# Reading a nanobody interface on a DUF2750 domain-containing protein

An aspartate at the end of a helix stands out on the target, a DUF2750 domain-containing protein, because aromatic, aliphatic and basic side chains of the starting nanobody all gather around it. Nearby lie acidic loops and a nonpolar patch.

Target sequence: MSDTLNDTAQFTPEQRLSYLVKECIANKQVWILTDQDGCVMLNTEDEDCTPVWPSEAFAQAWATGEWSECEPKAIDLKTWHSRWTHGLEDDDVAIAVFPSEDEEGLVISAQEFDFELKTKAKK

Starting nanobody: QLQLVESGGGLVQAGGSLRLSCTASGSTYRMGWFRQGPGKEREFVASILWRRGKTYYVDSVKGRFTISRDNAKNTLYLQMNSLKSEDTAVYYCAAARRFPPGEYTHWGKGTRVTVSS

Modelled complex:
Amino acid sequence: MSDTLNDTAQFTPEQRLSYLVKECIANKQVWILTDQDGCVMLNTEDEDCTPVWPSEAFAQAWATGEWSECEPKAIDLKTWHSRWTHGLEDDDVAIAVFPSEDEEGLVISAQEFDFELKTKAKK
Amino acid sequence: QLQLVESGGGLVQAGGSLRLSCTASGSTYRMGWFRQGPGKEREFVASILWRRGKTYYVDSVKGRFTISRDNAKNTLYLQMNSLKSEDTAVYYCAAARRFPPGEYTHWGKGTRVTVSS
Repeated sequence: MSDTLNDTAQFTPEQRLSYLVKECIANKQVWILTDQDGCVMLNTEDEDCTPVWPSEAFAQAWATGEWSECEPKAIDLKTWHSRWTHGLEDDDVAIAVFPSEDEEGLVISAQEFDFELKTKAKK
Repeated sequence: QLQLVESGGGLVQAGGSLRLSCTASGSTYRMGWFRQGPGKEREFVASILWRRGKTYYVDSVKGRFTISRDNAKNTLYLQMNSLKSEDTAVYYCAAARRFPPGEYTHWGKGTRVTVSS
């Protein structure tokens, strides 16, 4: 339809968050990467986070190198609100917002991400 | 594939102490201790996030039990102090290899702790 494949590559970190939230609401799901043992976690010296994507294709594109054995998985928003947000909060795990090969993107709390999803869904 | 082997259970008088150990054969995201007393359901006791070391306890053991780990030995510990008869149970080591929350996928055979009055 449009040349949108490259549009997200130009996004600022805030635009990636806005796009992620919009797509997750529209499709009623959040995309993560998993293997047989569970979901991908990105570790830094200051925090742990789980990356999330607006679509299967974006998650799959990121799954290279050490992550090549991982597969995208959709978590419906109902389950995200009721189970995932609480689990991430309990373990002090943050959200890596729509990372790409070249950019880590924003890192926000699970509570902040949950709030964005709920607030924007009412529009 | 992941194997968990507990040790350290035994008979102890009330007010005494024991240290439980659990050796894991591979890496984990979270390890914890559960216990099952006579005629009761298995209950959570304590857990630790392996990488970060954050700990969690059920209220009834706070201040008395300490969970810890030794990364080099891949071993989980539970130091149990000020033991009470209500702590009598089979103690199980449990592990989750990854997030998601609340799921322990691997369990040891258990080690029995008896606290005599």

All structures and binding effects here are computed predictions, so experiments might show something different. Residues are numbered sequentially along each chain, not by an antibody scheme. Every substitution is in the binder, and each variant is built from and compared with the best design so far, called the reference.

## R52N

Would the R52N variant be predicted to bind better or worse than the reference?

Result: Worse, in the prediction. Binder R52 forms a salt bridge with target D48 and hydrogen bonds to the target backbone from T44 to E47. The variant cannot be placed reliably, but asparagine probably lacks the reach and charge that suit this acidic loop.

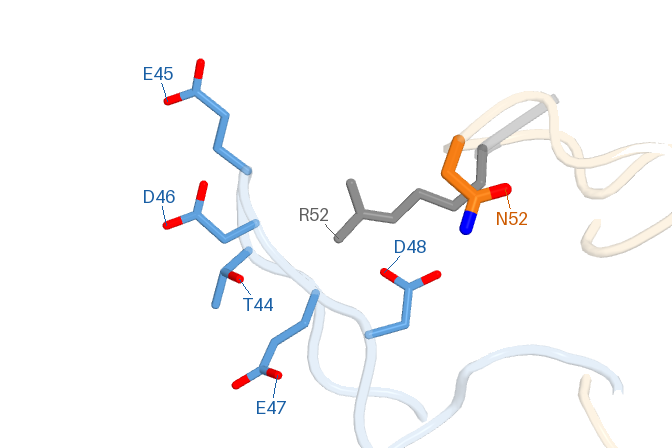
R52N beside target T44 to D48, with the old side chain gray, the new one orange and target residues blue. Throughout, dashed lines are the polar contacts of just the one model drawn; a bond that most other predictions lack is treated as absent in the text.

## R98M

What verdict would you give R98M for binding the target?

Result: Unfavourable; predicted binding goes down. Binder R98 pairs with target D35, lies along D37, G38 and C39, and hydrogen bonds to the C39 backbone. Methionine is long but cannot supply those polar interactions, which may explain the loss, although its modelled position is uncertain.

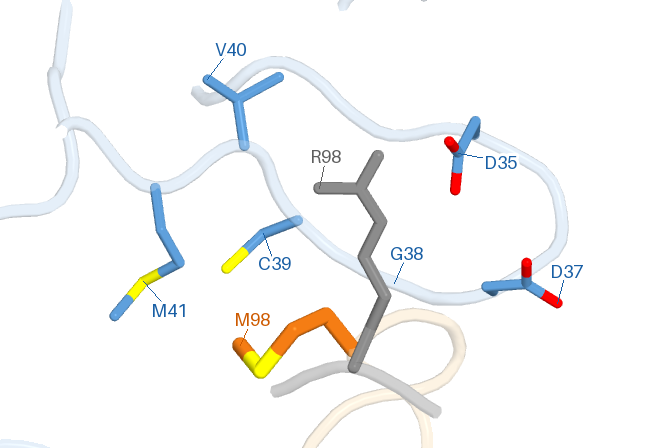
R98M, overlaid on the reference pose, near target D35 and D37 to M41.

## F99T

For F99T, in which direction does binding change, if at all?

Result: Downward: modelled binding deteriorates. Binder F99 rests against target C39, W84, G87 and L88, and its backbone hydrogen bonds to that of C39. No dependable arrangement emerges with threonine, which is presumably too small to cover this largely nonpolar patch.

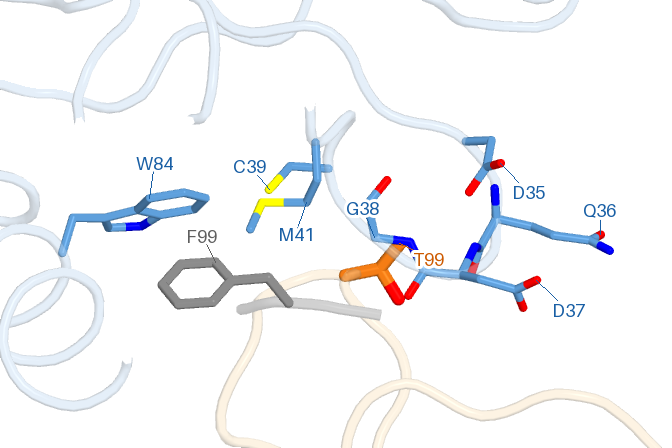
F99T, superimposed on the reference pose, with target D35 to C39, M41 and W84.

## Y56A, A96L and R98G

Do Y56A, A96L and R98G together make the nanobody a weaker binder?

Result: No, a stronger one is predicted. Binder position 56 gives up hydrogen bonds to target D90 and D91, and position 96 has no lasting target contact before or after. Binder G98 loses the salt bridge to target D35 and only grazes D37. These contacts do not explain the gain, and no single substitution can take the credit. All three carry forward into the new reference.

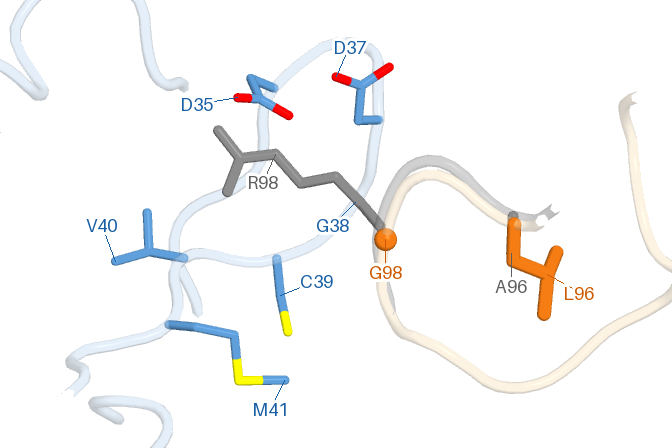
R98G and A96L with target D35 and D37 to M41.

## R30Y

Would you expect R30Y to bind better or worse than the reference?

Result: Far worse, as computed. Binder R30 forms a salt bridge with target D91. Tyrosine cannot balance that negative charge, a likely cause of the loss, though the variant has no trustworthy structure to inspect.

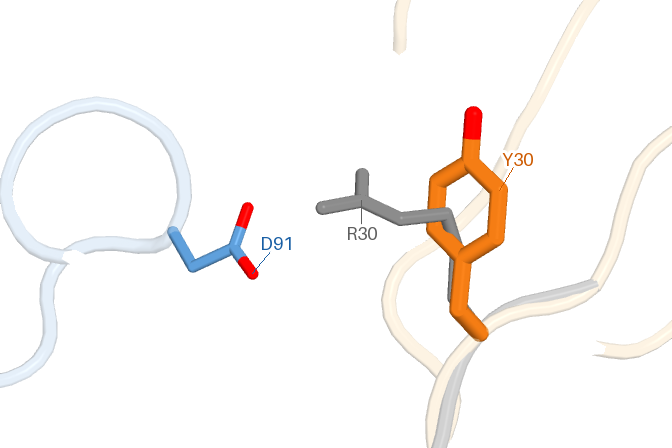
R30Y, laid onto the reference pose, beside target D91.

## F99H

What is your verdict on F99H?

Result: Strongly unfavourable; predicted binding drops steeply. In this reference, binder F99 touches target M41 as well as C39, W84, G87 and L88. Histidine leaves the binding mode unresolved. Its ring is smaller and more polar, suggesting that aromatic character alone does not satisfy this patch.

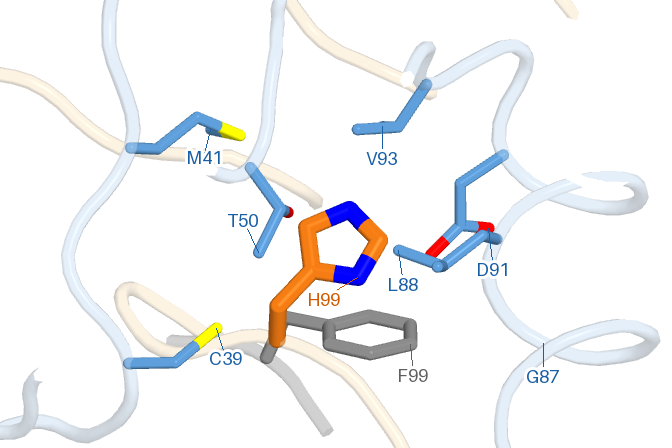
F99H among target C39, M41, G87, L88, D91 and V93.

## E103D

Which way, if any, does E103D move binding?

Result: Upward: computed binding improves. The substitution keeps the negative charge and shortens the side chain by one carbon. Neither residue makes sustained contact with the target, so the contacts offer no explanation. E103D joins the reference.

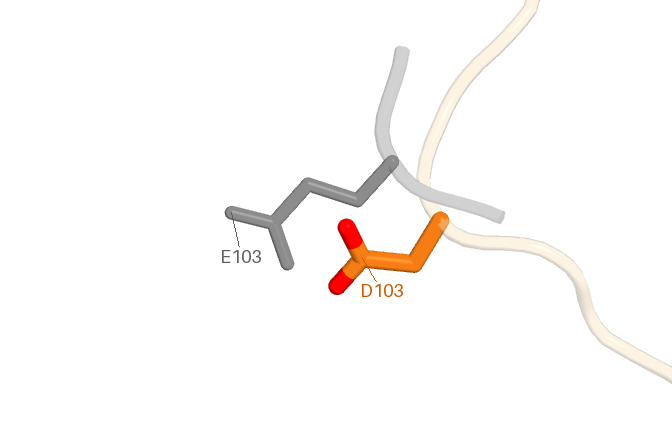
E103D, with no target residue close enough to be drawn.

## P100Y

Does P100Y weaken binding to the target?

Result: No, it is predicted to strengthen it greatly. Binder P100 touches only target W84. Tyrosine keeps that contact, extends to T34, G38 and K73, and hydrogen bonds to K73. Elsewhere, binder G98 gains a backbone hydrogen bond with target D37, binder P101 meets target R83, and binder K54 settles against target D92.

The larger ring seems to cover surface that proline leaves bare, and removing proline may also let the loop adjust. P100Y is carried forward.

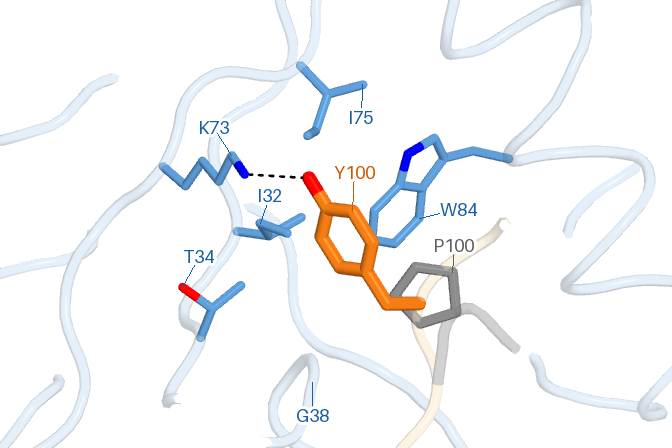
P100Y with target I32, T34, G38, K73, I75 and W84.

## Y29W, R52H and Y100V

Would a variant with Y29W, R52H and Y100V bind better or worse than the reference?

Result: Worse, according to the model. Binder W29 keeps the contacts with target M41 and D91 and adds D48 and V93. Binder H52 hydrogen bonds to target D48 but loses the salt bridge and the bonds to the loop backbone. Binder V100 merely brushes target D37 and G38. The losses at 52 and 100 are plausible causes, but the three effects cannot be separated.

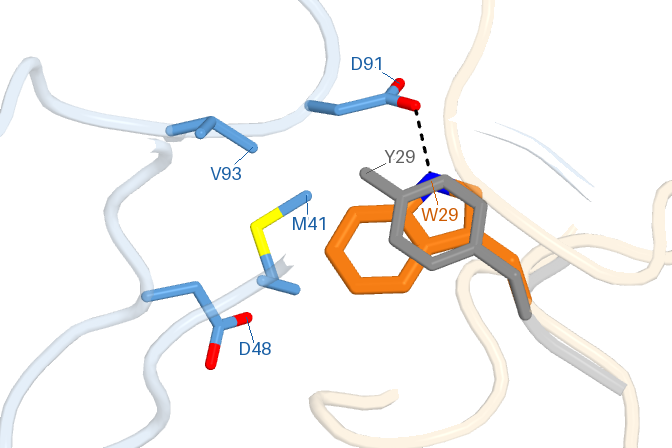
Y29W with target M41, D48, D91 and V93.

## L49N

How would you judge L49N for binding?

Result: Very unfavourable; modelled binding falls sharply. Binder L49 sits against target D91, whereas asparagine hardly reaches it. A polar group might seem a natural neighbour for aspartate, but leucine's close fit appears to matter more.

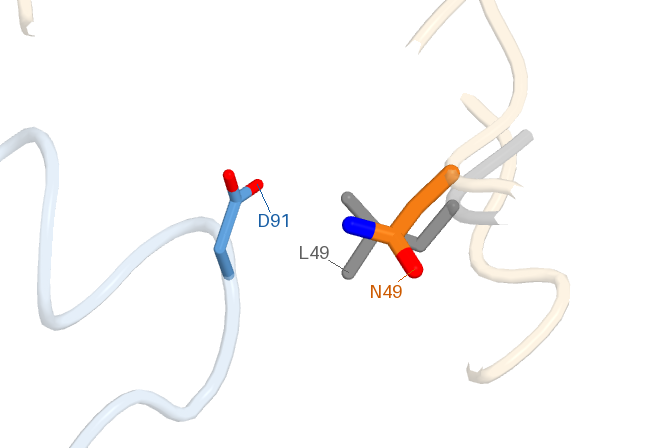
L49N beside target D91.

## R97Y, F99Y and P101Y

In which direction do R97Y, F99Y and P101Y take binding?

Result: Steeply downward, in the prediction. The reference has a salt bridge from binder R97 to target D37, binder F99 in the nonpolar patch, and binder P101 against target R83 and W84. The variant finds no convincing placement. Lost charge, a buried hydroxyl or added bulk could each contribute.

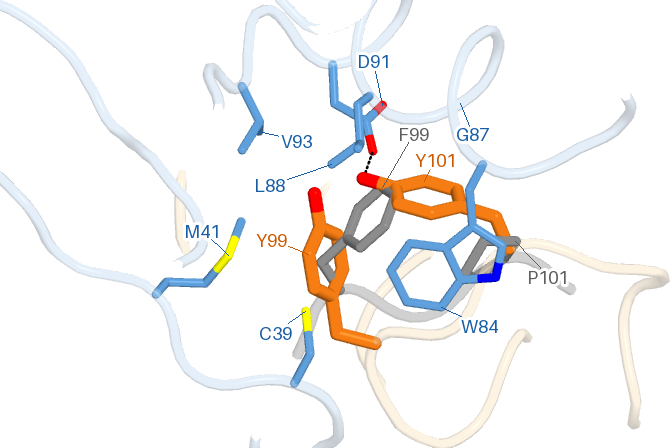
F99Y and P101Y with target C39, M41, W84, G87, L88 and D91.

## Y29L

Does Y29L make this nanobody a weaker binder?

Result: Yes, it is expected to be weaker. Leucine retains target M41 and reaches D48 and V93, but loses tyrosine's contact and hydrogen bond with D91. Binder R51 shifts from target N43 toward E47 and D48, while binder R52 releases the backbone of target T44 and E45. Both the missing D91 bond and this rearrangement may be costly.

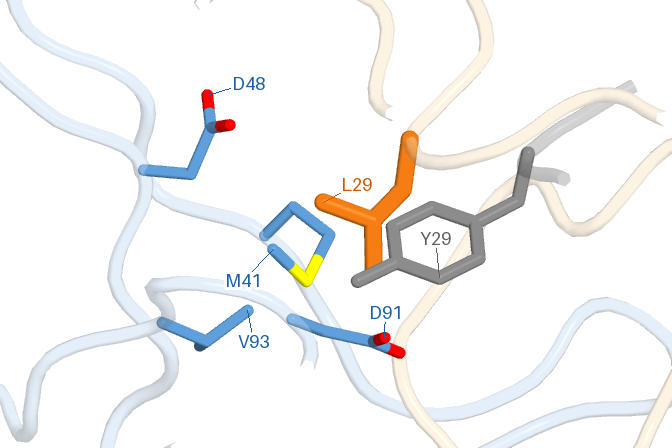
Y29L with target M41, D48, D91 and V93.

## G102D

Should G102D bind better or worse than the reference?

Result: Worse, by prediction. Binder G102 only skims target R83, and aspartate forms a salt bridge with it, so the contacts do not account for the decline. Perhaps the loop needs glycine's flexibility, or extra negative charge is unwelcome near so acidic a site.

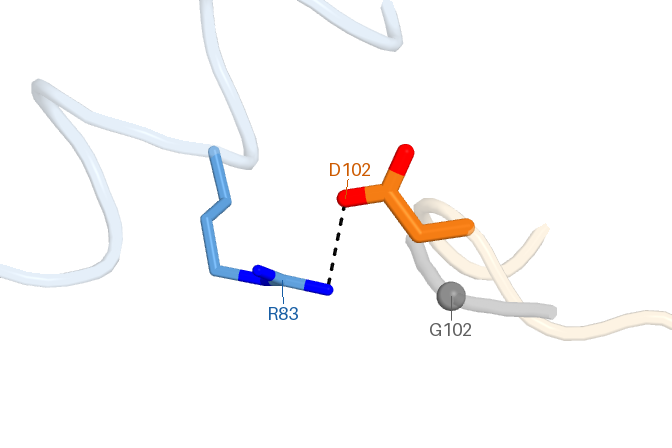
G102D beside target R83.

## F99D

What verdict does F99D deserve?

Result: Highly unfavourable; computed binding goes far down. Binder F99 now nestles among target C39, M41, W84, G87, L88 and D91. The variant's placement is uncertain, but aspartate would remove the ring and bring negative charge to a nonpolar patch bordered by D91. Like threonine and histidine, it points to a need for hydrophobic bulk.

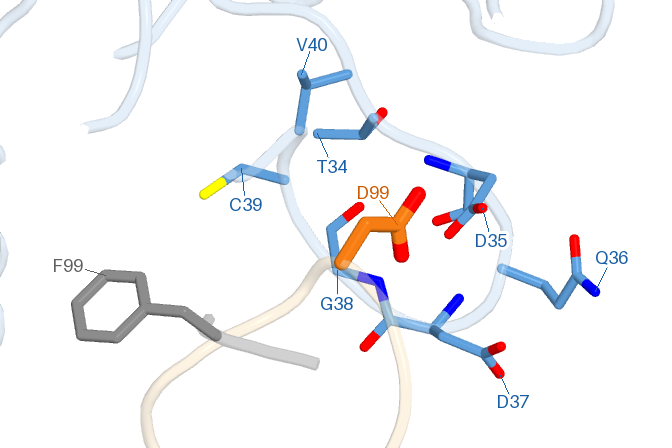
F99D, overlaid on the reference pose, with target T34 to V40.

## L49W

For L49W, what is the direction of any change in binding?

Result: Downward: predicted binding deteriorates greatly. Tryptophan stays against target D91 and adds a hydrogen bond to it. However, binder Y29 loses its packing with target M41, as does binder P101 with target R83. The bulky ring probably disturbs its surroundings. Taken with L49N, this suggests that leucine's size and shape both matter.

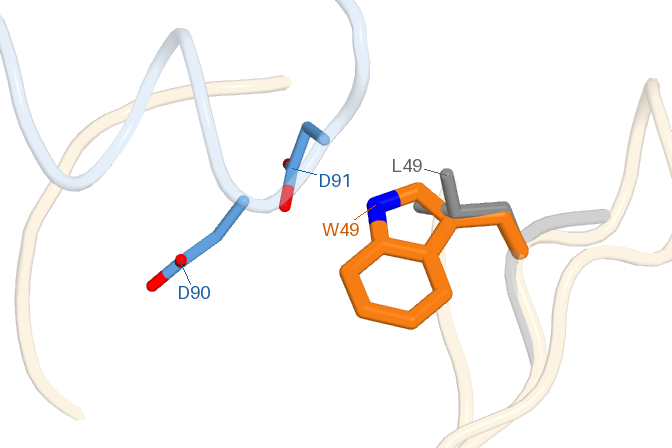
L49W beside target D90 and D91.

## Y29L, L96R and G98R

Do Y29L, L96R and G98R make a weaker binder?

Result: No, modelled binding is about unchanged. Binder L29 lacks the hydrogen bond to target D91, but binder R96 gains a salt bridge there. Binder R98 pairs with target D35, hydrogen bonds to the backbone from D37 to C39, and reaches M41 and W67. Among other shifts, binder R30 gains a bond to the target D90 backbone, while binder R52 again releases target T44 and E45.

Since Y29L alone is unfavourable, the arginines together appear to offset it. With no net gain, the reference stays as it is.

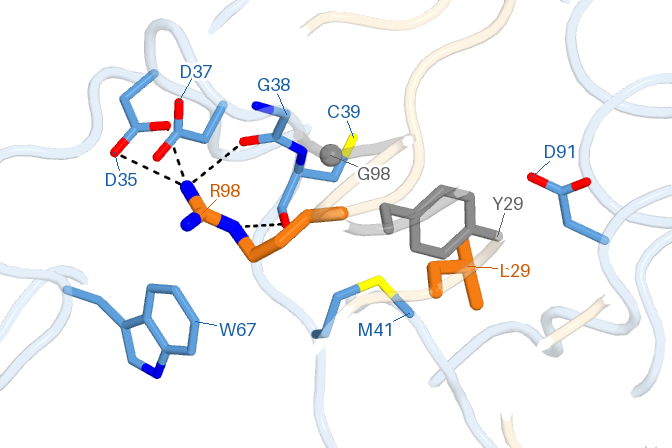
G98R and Y29L with target D35, D37 to C39, M41, W67 and D91.

## F99H, Y100D and P101F

Would F99H, Y100D and P101F together bind better or worse than the reference?

Result: Far worse, as modelled. These substitutions replace the binder stretch that covers the nonpolar patch and hydrogen bonds to target C39, K73 and R83, and no reliable complex emerges. F99H alone is very damaging in an earlier reference and may suffice here; the shares of the other two are unknown.

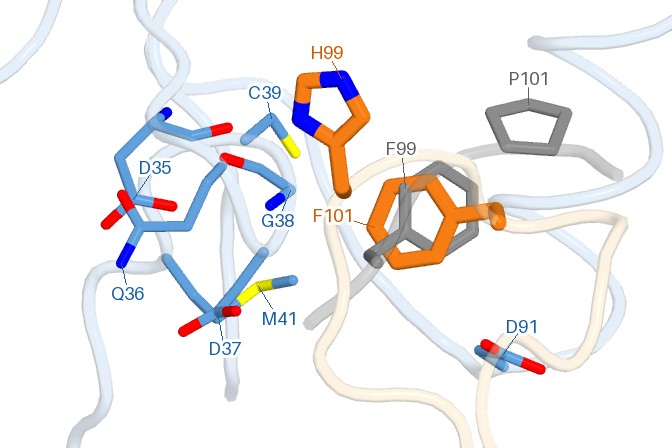
F99H and P101F, superimposed on the reference pose, with target D35 to C39, M41 and D91.

## What the target wants from a binder

The best design overall carries Y56A, A96L, R98G, P100Y and E103D. It is predicted to bind far better than the starting nanobody, and its interface is modelled with confidence.

Final sequence: QLQLVESGGGLVQAGGSLRLSCTASGSTYRMGWFRQGPGKEREFVASILWRRGKTAYVDSVKGRFTISRDNAKNTLYLQMNSLKSEDTAVYYCAALRGFYPGDYTHWGKGTRVTVSS

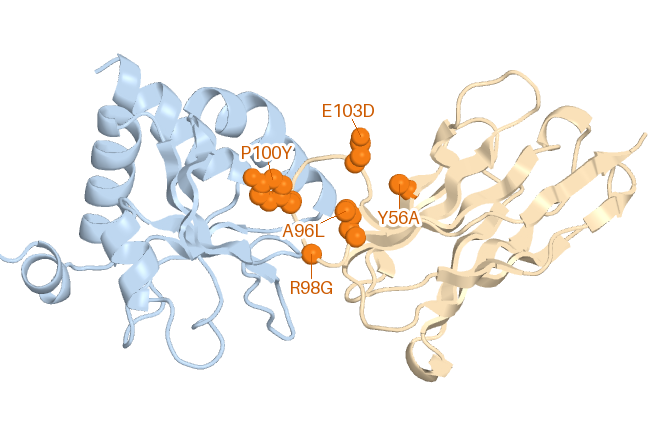
The whole final complex, with the target pale blue, the binder pale orange and side chains that differ from the start as orange spheres.

The predictions favour an aromatic pair against target W84: binder F99 in the nonpolar patch, and binder Y100 reaching toward target T34 and K73. Backbone hydrogen bonds from binder G98, F99 and P101 appear to hold this loop in place. Around target D91, they favour binder R30 for charge, L49 for fit, and a hydrogen-bonding aromatic such as Y29.

The acidic loops are met by basic side chains, with binder R51 and R52 at target D48, binder K54 at target D92, and binder R97 at target D37, although only R52 is tested alone. Binder position 98 accommodates glycine or arginine in the combinations tried, and aspartate is preferred to glutamate at 103 for no evident reason.

The predictions argue against small or polar residues at binder position 99, asparagine or tryptophan at 49, methionine at 98, and giving up the arginines at 30 and 52. They also warn against choosing a substitution just for a new polar contact: G102D and L49W each gain one, and both are predicted to weaken binding.